# Designing a minibinder against a Providencia fimbrial-type adhesion domain

A phenylalanine in a surface loop marks this site on a fimbrial-type adhesion domain-containing protein from Providencia. The starting design, an 88-residue minibinder, rests a proline against it and bonds to its backbone.

Target sequence: MRRVWGNGPGHPIEVSFGEINVSEFTNERYTKNIDYYFDCGSQSPSNSNFKLKFESSSAEFNTDLVRTSNVNLGLKIQADNKMLSPGEYRNFTYNKKPLLTVSPVLNTAKKIDLGLFTSTGVLKIEYQ

Starting binder sequence: DETLRFPTLALATEVSENGKLILIIRFSSPPLKNKKEEEKLLSQLKETVKDAKKIAEKIAKEDGGDPKKVEVVFYVFINGRLIEIRDN

This is the structural model for those sequences.
């Protein structure tokens, strides 16, 4: 298993959306990059084949979304602008590391509870 | 006006110590308005720690480790204070 970091070795990745205005909500306004780094151990072969996944609980209203503490709010993860569902692997090479983004998604069929929410998961990167 | 306040995704860092898998999660709170808001945040974080524990146990199984040896630690910063939350 390879370690994944935010601001360097031993630092967890944290993404904050600040305040989200529900009445003016658009996915594009609140999309954030997930800035990550990883280490292959003794060598960094530029053409080695890797796979990544984001391991998390799924939102009940849409299992393609990451669960949050708000039952009607999920998080959409994308790798190179393509949906990455919880637990789904995406292949890549070391020199073509995917751009990871995260966007909040509201359950439009329900009235959303206002207030604080949190979420967590593990970004895992391994050799193919 | 209706706002979702303080939305955060925290991703864990994986650390192994003495054959034990430890997930370390950092969460930095914006300024909270009152004690009730702090209590709500801590309650939400306790549930989030339980979810993180389940995720870590799944990862330990996949890697051939012992899911009973998994530990999750949240380091939470609230109004300049550090609070440590463990699920053990």
């Amino acid at each position: 298993m390879r370690r994944v970091w935010g601001n360097g070795p031993g630092h967890p990745i944290e993404v904050s959306f600040g305040e989200i205005n529900v009445s003016e909500f658009t996915n594009e306004r609140y999309t954030k990059n997930i800035d990550y780094y990883f280490d292959c151990g003794s060598q960094s072969p530029s053409n080695s084949n890797f796979k990544l996944k984001f391991e998390s609980s799924s939102a009940e209203f849409n299992t393609d979304l990451v669960r949050t503490s708000n039952v009607n709010l999920g998080l959409k993860i994308q790798a190179d602008n393509k949906m990455l569902s919880p637990g789904e692997y995406r292949n890549f090479t070391y020199n073509k590391k995917p751009l990871l983004t995260v966007s909040p998604v509201l359950n439009t069929a329900k009235k959303i509870d206002l207030g604080l929410f949190t979420s967590t998961g593990v970004l895992k990167i391994e050799y193919q | 006006d209706e706002t979702l306040r303080f939305p955060t995704l925290a991703l864990a860092t994986e650390v192994s110590e003495n054959g034990k898998l430890i997930l370390i999660i950092r969460f930095s709170s914006p300024p909270l308005k009152n004690k009730k808001e702090e209590e709500k945040l801590l309650s939400q974080l306790k549930e989030t720690v339980k979810d993180a524990k389940k995720i870590a146990e799944k990862i330990a199984k996949e890697d051939g480790g012992d899911p009973k040896k998994v530990e999750v630690v949240f380091y939470v910063f609230i109004n300049g204070r550090l609070i440590e939350i463990r699920d053990n």

On either side of that proline, Pro7, the binder's first two strands pair with target segments Ile13 to Ile20 and Gly115 to Gly121. A binder helix runs alongside, from the target's Leu116 to its Lys124. All structures are computed, and every verdict on binding is a prediction from the modelled interface, not a measurement.

Each candidate is made from, and compared with, the current lead, initially the starting design. Mutated residues belong to the binder, and the partners they contact belong to the target.

## The binder's N terminus and helix

The first candidate has aspartate in place of Glu2 and lysine in place of Leu41, and predicted affinity decreases sharply. No reliable pose emerges. Glu2 only grazes the target, whereas Leu41 rests on Leu116, so a charge at that hydrophobic contact is the likelier cause.

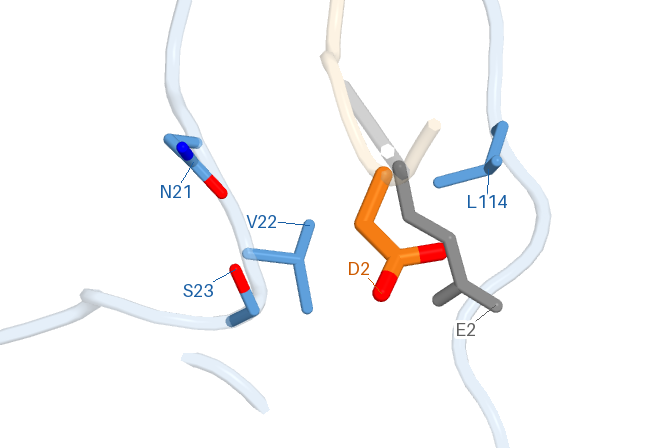
Aspartate in place of Glu2 near target Asn21, Val22 and Leu114, with the old side chain gray, the new one orange and target residues blue. Throughout, dashed lines are the polar contacts of just the one model drawn; the description keeps to bonds found in a majority of the models.

Next come histidine in place of Thr13, leucine in place of Phe27, glutamate in place of Gln44 and tryptophan in place of Asp63. The predicted loss is large, and the binder cannot be placed with confidence. The original residues touch Pro12, Thr118, the Leu116 backbone and Lys124, respectively. Tryptophan cannot keep the Lys124 salt bridge, but no single cause can be assigned.

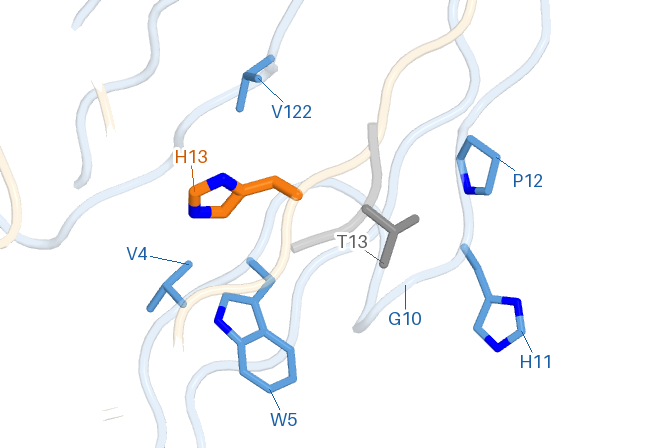
Histidine in place of Thr13, near target Gly10, His11 and Pro12.

With leucine in place of Ile25, glutamine in place of Phe27, glutamate in place of Lys40 and valine in place of Ile55, predicted binding is essentially unchanged. Leu25 settles against Thr120, Gln27 loosens from Thr118, and Glu40 has no lasting contact. The shorter Val55 keeps Glu55 and Ser56 but misses Val122. Small gains and losses may cancel.

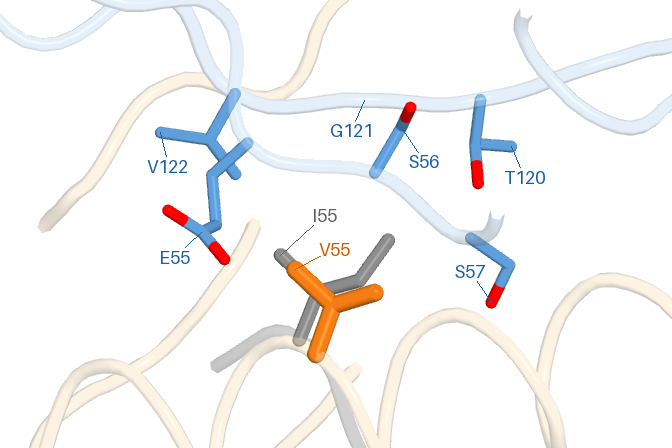
Valine in place of Ile55, beside target Glu55, Ser56 and Val122.

Glycine in place of Asp1, serine in place of Leu4, alanine in place of Arg26 and glutamate in place of Ala52 bring a large predicted loss, with no dependable pose. In the lead, Leu4 covers a greasy patch of Val22, Ile112 and Leu114, which serine would fill poorly. Arg26 lies on Pro12, however, and position 52 is close to Thr120, so blame may be shared.

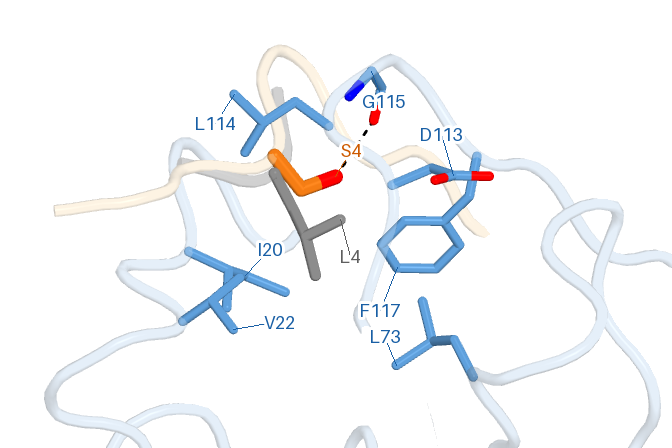
Serine in place of Leu4, facing target Ile20, Val22 and Leu114.

The following candidate carries methionine in place of Phe6, phenylalanine in place of both Leu11 and Leu23, and lysine in place of Glu62. The modelled interface deteriorates severely and yields no trustworthy pose. Leu11 fits among Ile13, Phe54 and Gly121, where a ring may be too bulky. Lys62 would also put a positive charge by Lys53 and Lys124, the glutamate's salt-bridge partners.

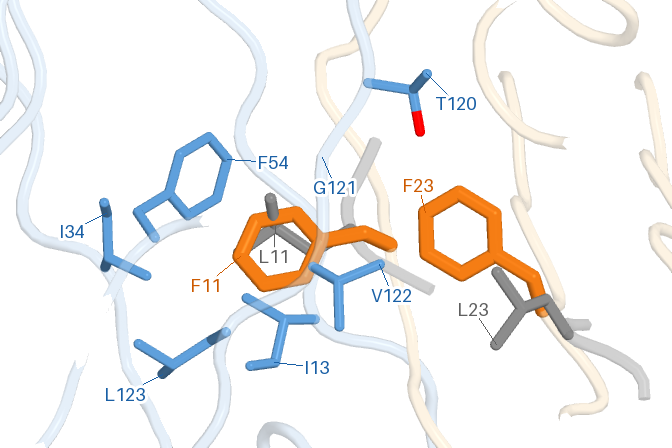
Phenylalanine in place of Leu11 and Leu23, near target Ile13, Phe54 and Val122.

## The first strand and adjoining loop

For alanine in place of Thr3 and glutamate in place of Arg5, the predicted effect is negative. Position 3 stays marginal, but position 5 loses its contact with Glu19 and its backbone hydrogen bond to Gly115. Repulsion between the two glutamates plausibly loosens the strand.

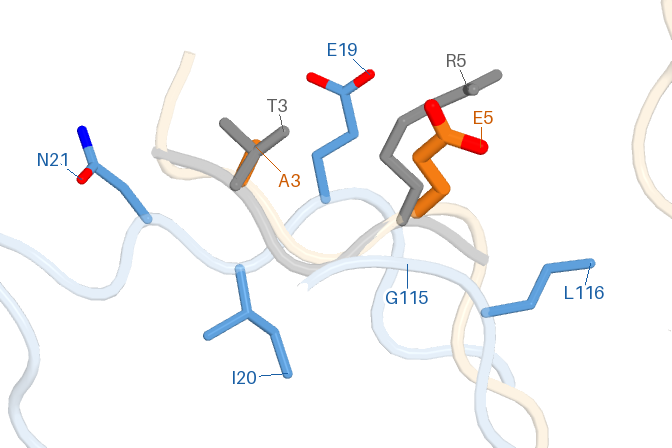
Glutamate in place of Arg5 and alanine in place of Thr3, near target Glu19 and Gly115.

Isoleucine in place of Pro7, with alanine in place of Thr13, leaves predicted affinity about level. Ile7 gives up Phe17 and Phe117 for Thr118, and Ala13 lets go of Pro12. The binder's Leu9 gains packing on Val15, though the contacts do not fully explain the tolerance.

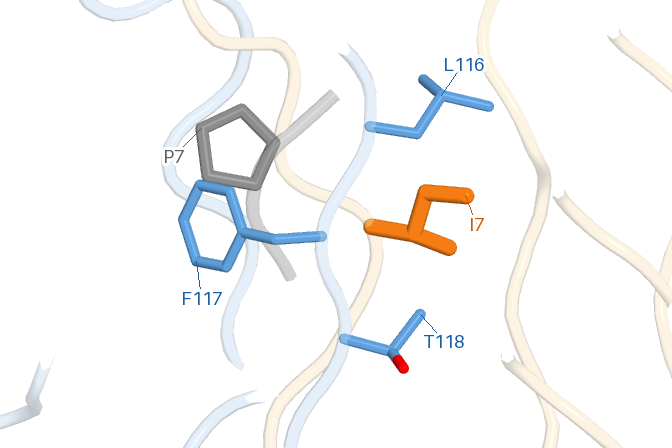
Isoleucine in place of Pro7 near target Phe117 and Thr118, with the old binder laid onto the new pose.

Predicted binding is next examined with tryptophan in place of Glu2, tyrosine in place of Phe6, isoleucine in place of Leu45 and asparagine in place of Asp51, and it is reduced. Trp2 adds contacts with Val22 and Leu114, Tyr6 preserves those of phenylalanine, and Asn51 remains peripheral. Only Ile45 retreats, from Thr118. Its branched side chain may suit the helix less well, but the explanation is uncertain.

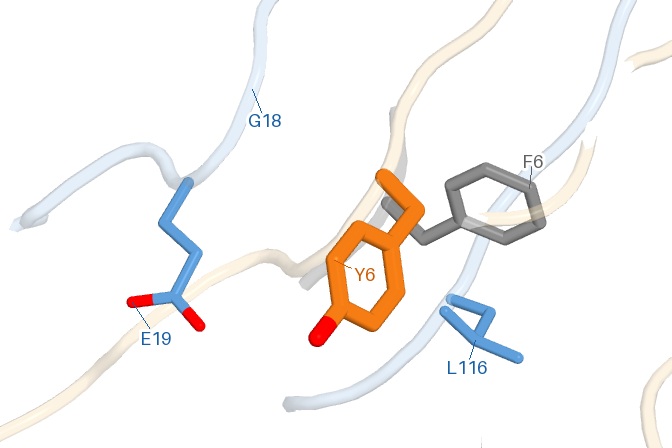
Tyrosine in place of Phe6, beside target Gly18, Glu19 and Leu116.

Valine in place of Phe6 and arginine in place of Lys58 make no appreciable predicted difference. Valine still bonds to Gly18 through its backbone and touches Leu116, suggesting that a ring is dispensable here. Arginine keeps the Glu55 salt bridge and adds a hydrogen bond to the Ser56 backbone.

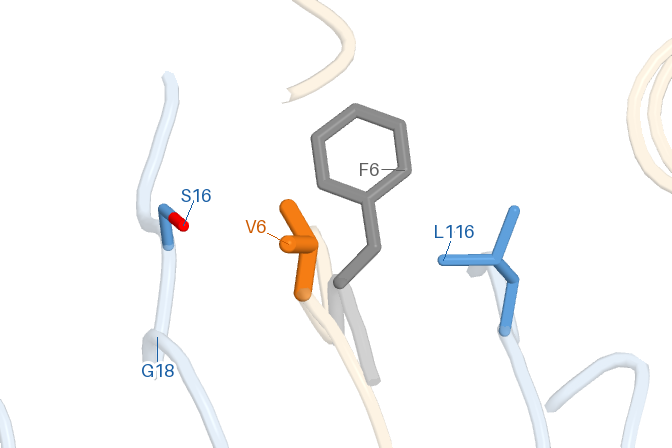
Valine in place of Phe6, near target Ser16, Gly18 and Leu116.

## The paired strands and their hydrophobic contacts

Combining phenylalanine in place of Leu4, lysine in place of Leu9, tryptophan in place of Phe27 and tyrosine in place of Asp51 gives a predicted loss. The binder shifts, and positions 4 and 9 lose their backbone bonds to Ile20 and Val15. Lys9 abandons Val102 for a salt bridge with the target's Glu14, as might be expected of a charge avoiding a hydrophobic site. Trp27 stays on Thr118, while Tyr51 gains contacts around Ser57.

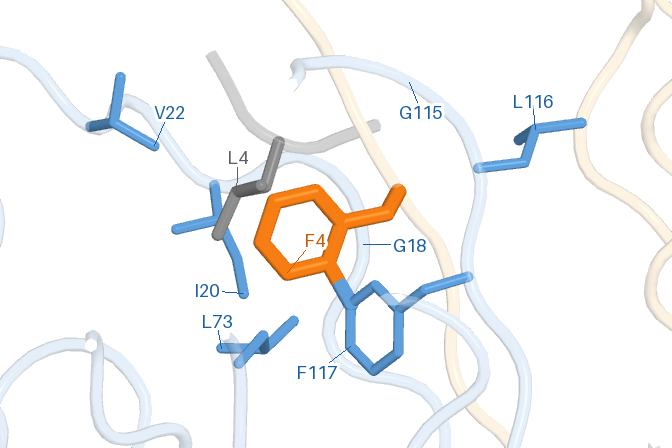
Phenylalanine in place of Leu4 near target Ile20, Leu116 and Phe117, with the old binder laid onto the new pose.

With lysine in place of Thr3 and histidine in place of Thr13, predicted affinity holds steady. Lys3 forms a salt bridge with Glu19, and His13 touches Gly10 as well as Pro12. These contacts may be too exposed to add much.

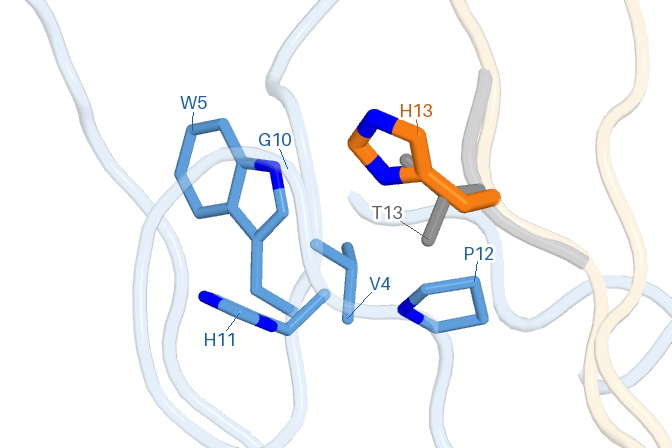
Histidine in place of Thr13, against target Gly10 and Pro12.

Another candidate introduces glutamate in place of Leu4, tyrosine in place of Pro7, threonine in place of Glu37 and leucine in place of Ile55. The modelled interface deteriorates. Glu4 loses both the hydrophobic patch and the Ile20 backbone bond, and Thr37 no longer reaches Leu116. Tyr7 keeps Phe17 and Phe117, while Leu55 trades Val122 for Gly121, so position 4 seems the main liability.

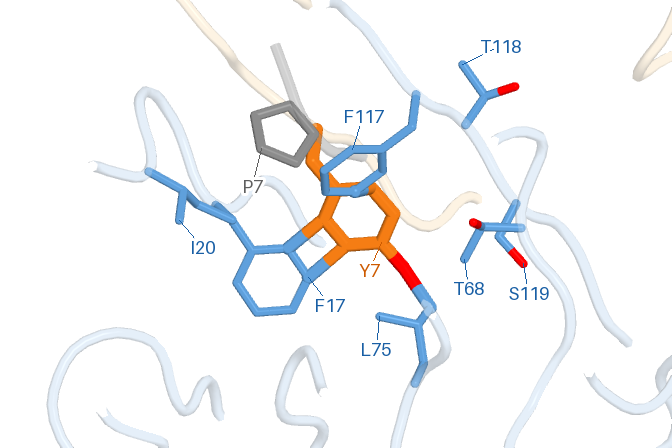
Tyrosine in place of Pro7, near target Phe17, Ile20 and Phe117.

Isoleucine in place of Leu11 and leucine in place of Ile25 produce a predicted gain, and this candidate becomes the current lead. Ile11 retains Ile13 and Phe54 and exchanges packing on Gly121 for Ile34, while the binder's Ala10 gains a backbone bond to Gly121. Isoleucine favors strands and may fit this hydrophobic site better. Leu25 hardly meets the target, although an indirect contribution remains possible.

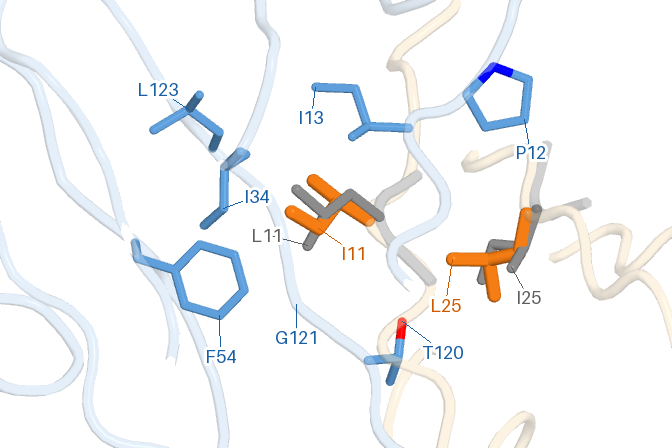
Isoleucine in place of Leu11 and leucine in place of Ile25, near target Ile13, Ile34, Phe54 and Thr120.

## The central strand and its neighbours

On this lead, tyrosine in place of Phe6, alanine in place of Pro7, serine in place of Thr8 and glutamate in place of Asp51 are neutral in predicted effect. The backbone bonds to Gly18, Phe17 and Ser119 survive, and Glu51 keeps the hydrogen bond to Ser57. Preserved strand pairing probably accounts for the tolerance.

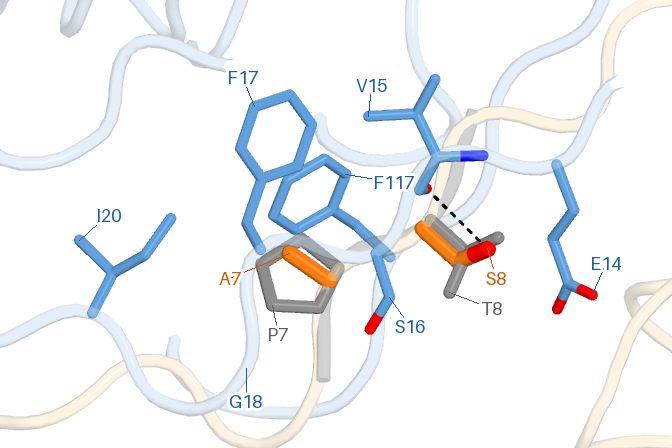
Alanine in place of Pro7 and serine in place of Thr8, near target Val15, Phe17 and Phe117.

With alanine in place of both Pro7 and Ile11, glutamate in place of Thr13 and asparagine in place of Ser28, predicted affinity decreases. Ala11 makes no stable contact and Glu13 leaves Pro12, though Asn28 still bonds to the target's Glu14. The strand appears to slip, with Ala7 pairing with Val15 instead of Phe17. Since the previous candidate tolerates Ala7, losing the side chain at 11 is a plausible trigger.

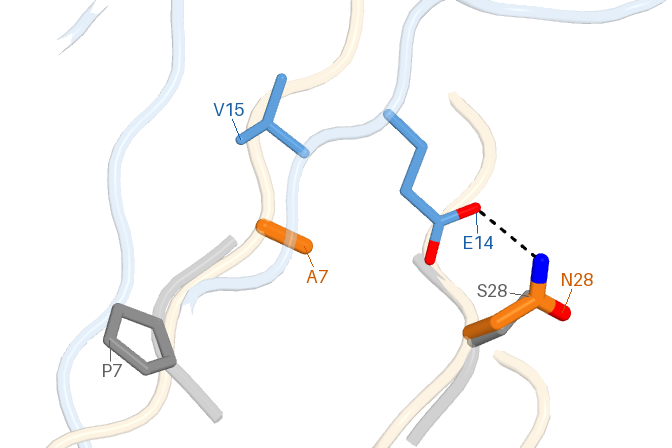
Alanine in place of Pro7 and asparagine in place of Ser28 near target Glu14 and Val15, with the old binder laid onto the new pose.

Isoleucine in place of Pro7, alanine in place of Leu25, phenylalanine in place of Leu32 and glutamate in place of Ala52 reduce predicted binding greatly. Ile7 still holds Phe17, and positions 25 and 32 remain marginal. Glu52 bonds to Thr120, while the binder's Ala10 and Thr48 lose hydrogen bonds to Thr120 and Thr118. Glutamate may crowd this region, or Ala25 may weaken the binder's own packing.

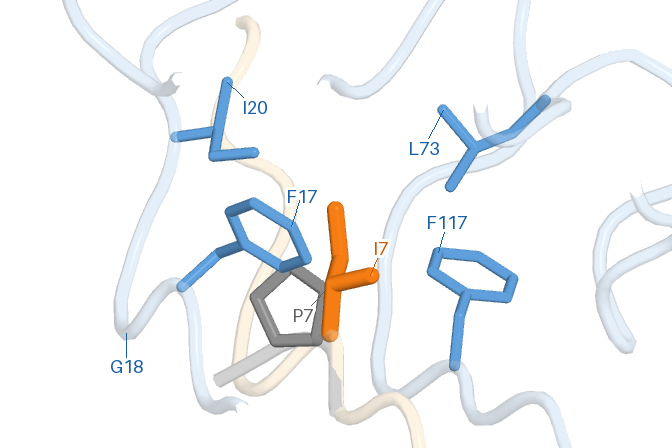
Isoleucine in place of Pro7, near target Phe17, Ile20 and Leu73.

For asparagine in place of Glu2, leucine in place of Ala10, tyrosine in place of Phe27 and arginine in place of Lys58, the predicted effect is positive, making this the current lead. Leu10 keeps its backbone bonds and adds packing on the target's Glu14, to which Tyr27 now hydrogen-bonds through its backbone. Arg58 again reaches Ser56, and Asn2 retains the Val22 backbone bond. Firmer contact around that glutamate may explain the gain, but no mutation is isolated.

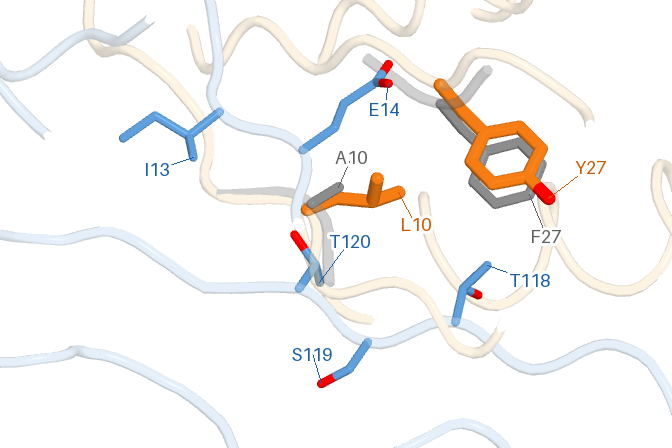
Leucine in place of Ala10 and tyrosine in place of Phe27, near target Glu14, Thr118 and Thr120.

Tyrosine in place of Phe6 with serine in place of Thr8 leaves predicted binding unchanged. Tyr6 keeps Leu116 but sheds packing on Gly18 and Glu19, and Ser8 releases Ser16. Both retain their backbone bonds, which seem to matter more.

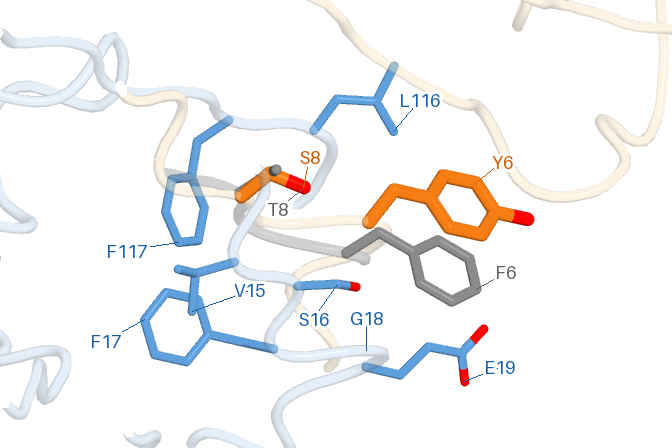
Serine in place of Thr8 and tyrosine in place of Phe6, near target Ser16, Gly18 and Leu116.

## The interface as a whole

The best design carries Asn2, Leu10, Ile11, Leu25, Tyr27 and Arg58. Its interface is modelled with confidence, and its predicted binding is far better than at the start.

Final binder sequence: DNTLRFPTLLIATEVSENGKLILILRYSSPPLKNKKEEEKLLSQLKETVKDAKKIAERIAKEDGGDPKKVEVVFYVFINGRLIEIRDN

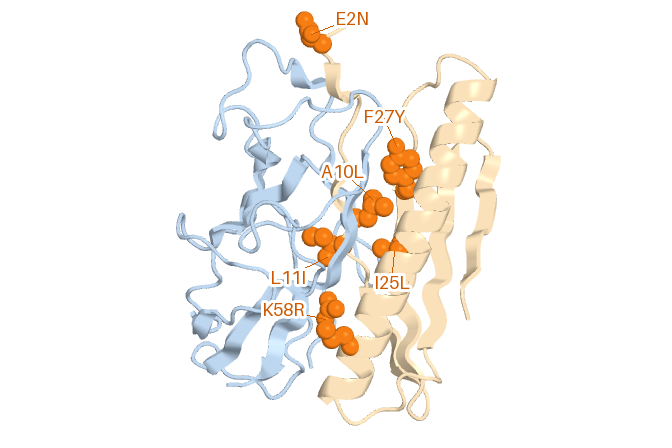
The final complex, with the target pale blue, the binder pale orange and side chains that differ from the start as orange spheres.

The predictions favor a binder strand paired with both target segments and anchored by aliphatic side chains: Leu4 against Val22 and Leu114, Leu9 against Phe54, Leu75 and Val102, and Ile11 against Ile13, Ile34 and Phe54. Binder positions 6 to 8 accept more variety. Leu10 and Tyr27, beside the target's Glu14, are favored as part of a combination.

Along the helix, the models favor hydrophobic Leu41 on the target's Leu116, hydrogen bonding from Thr48 to its Thr118, and complementary charges, with binder Arg58, Glu62 and Asp63 facing target Glu55, Lys53 and Lys124. Although these mutations are only tested in combination, the predictions argue against polar or charged replacements at binder positions 4, 9 and 41, a ring or an alanine at 11, glutamate at 5 or 52, and lysine at 62.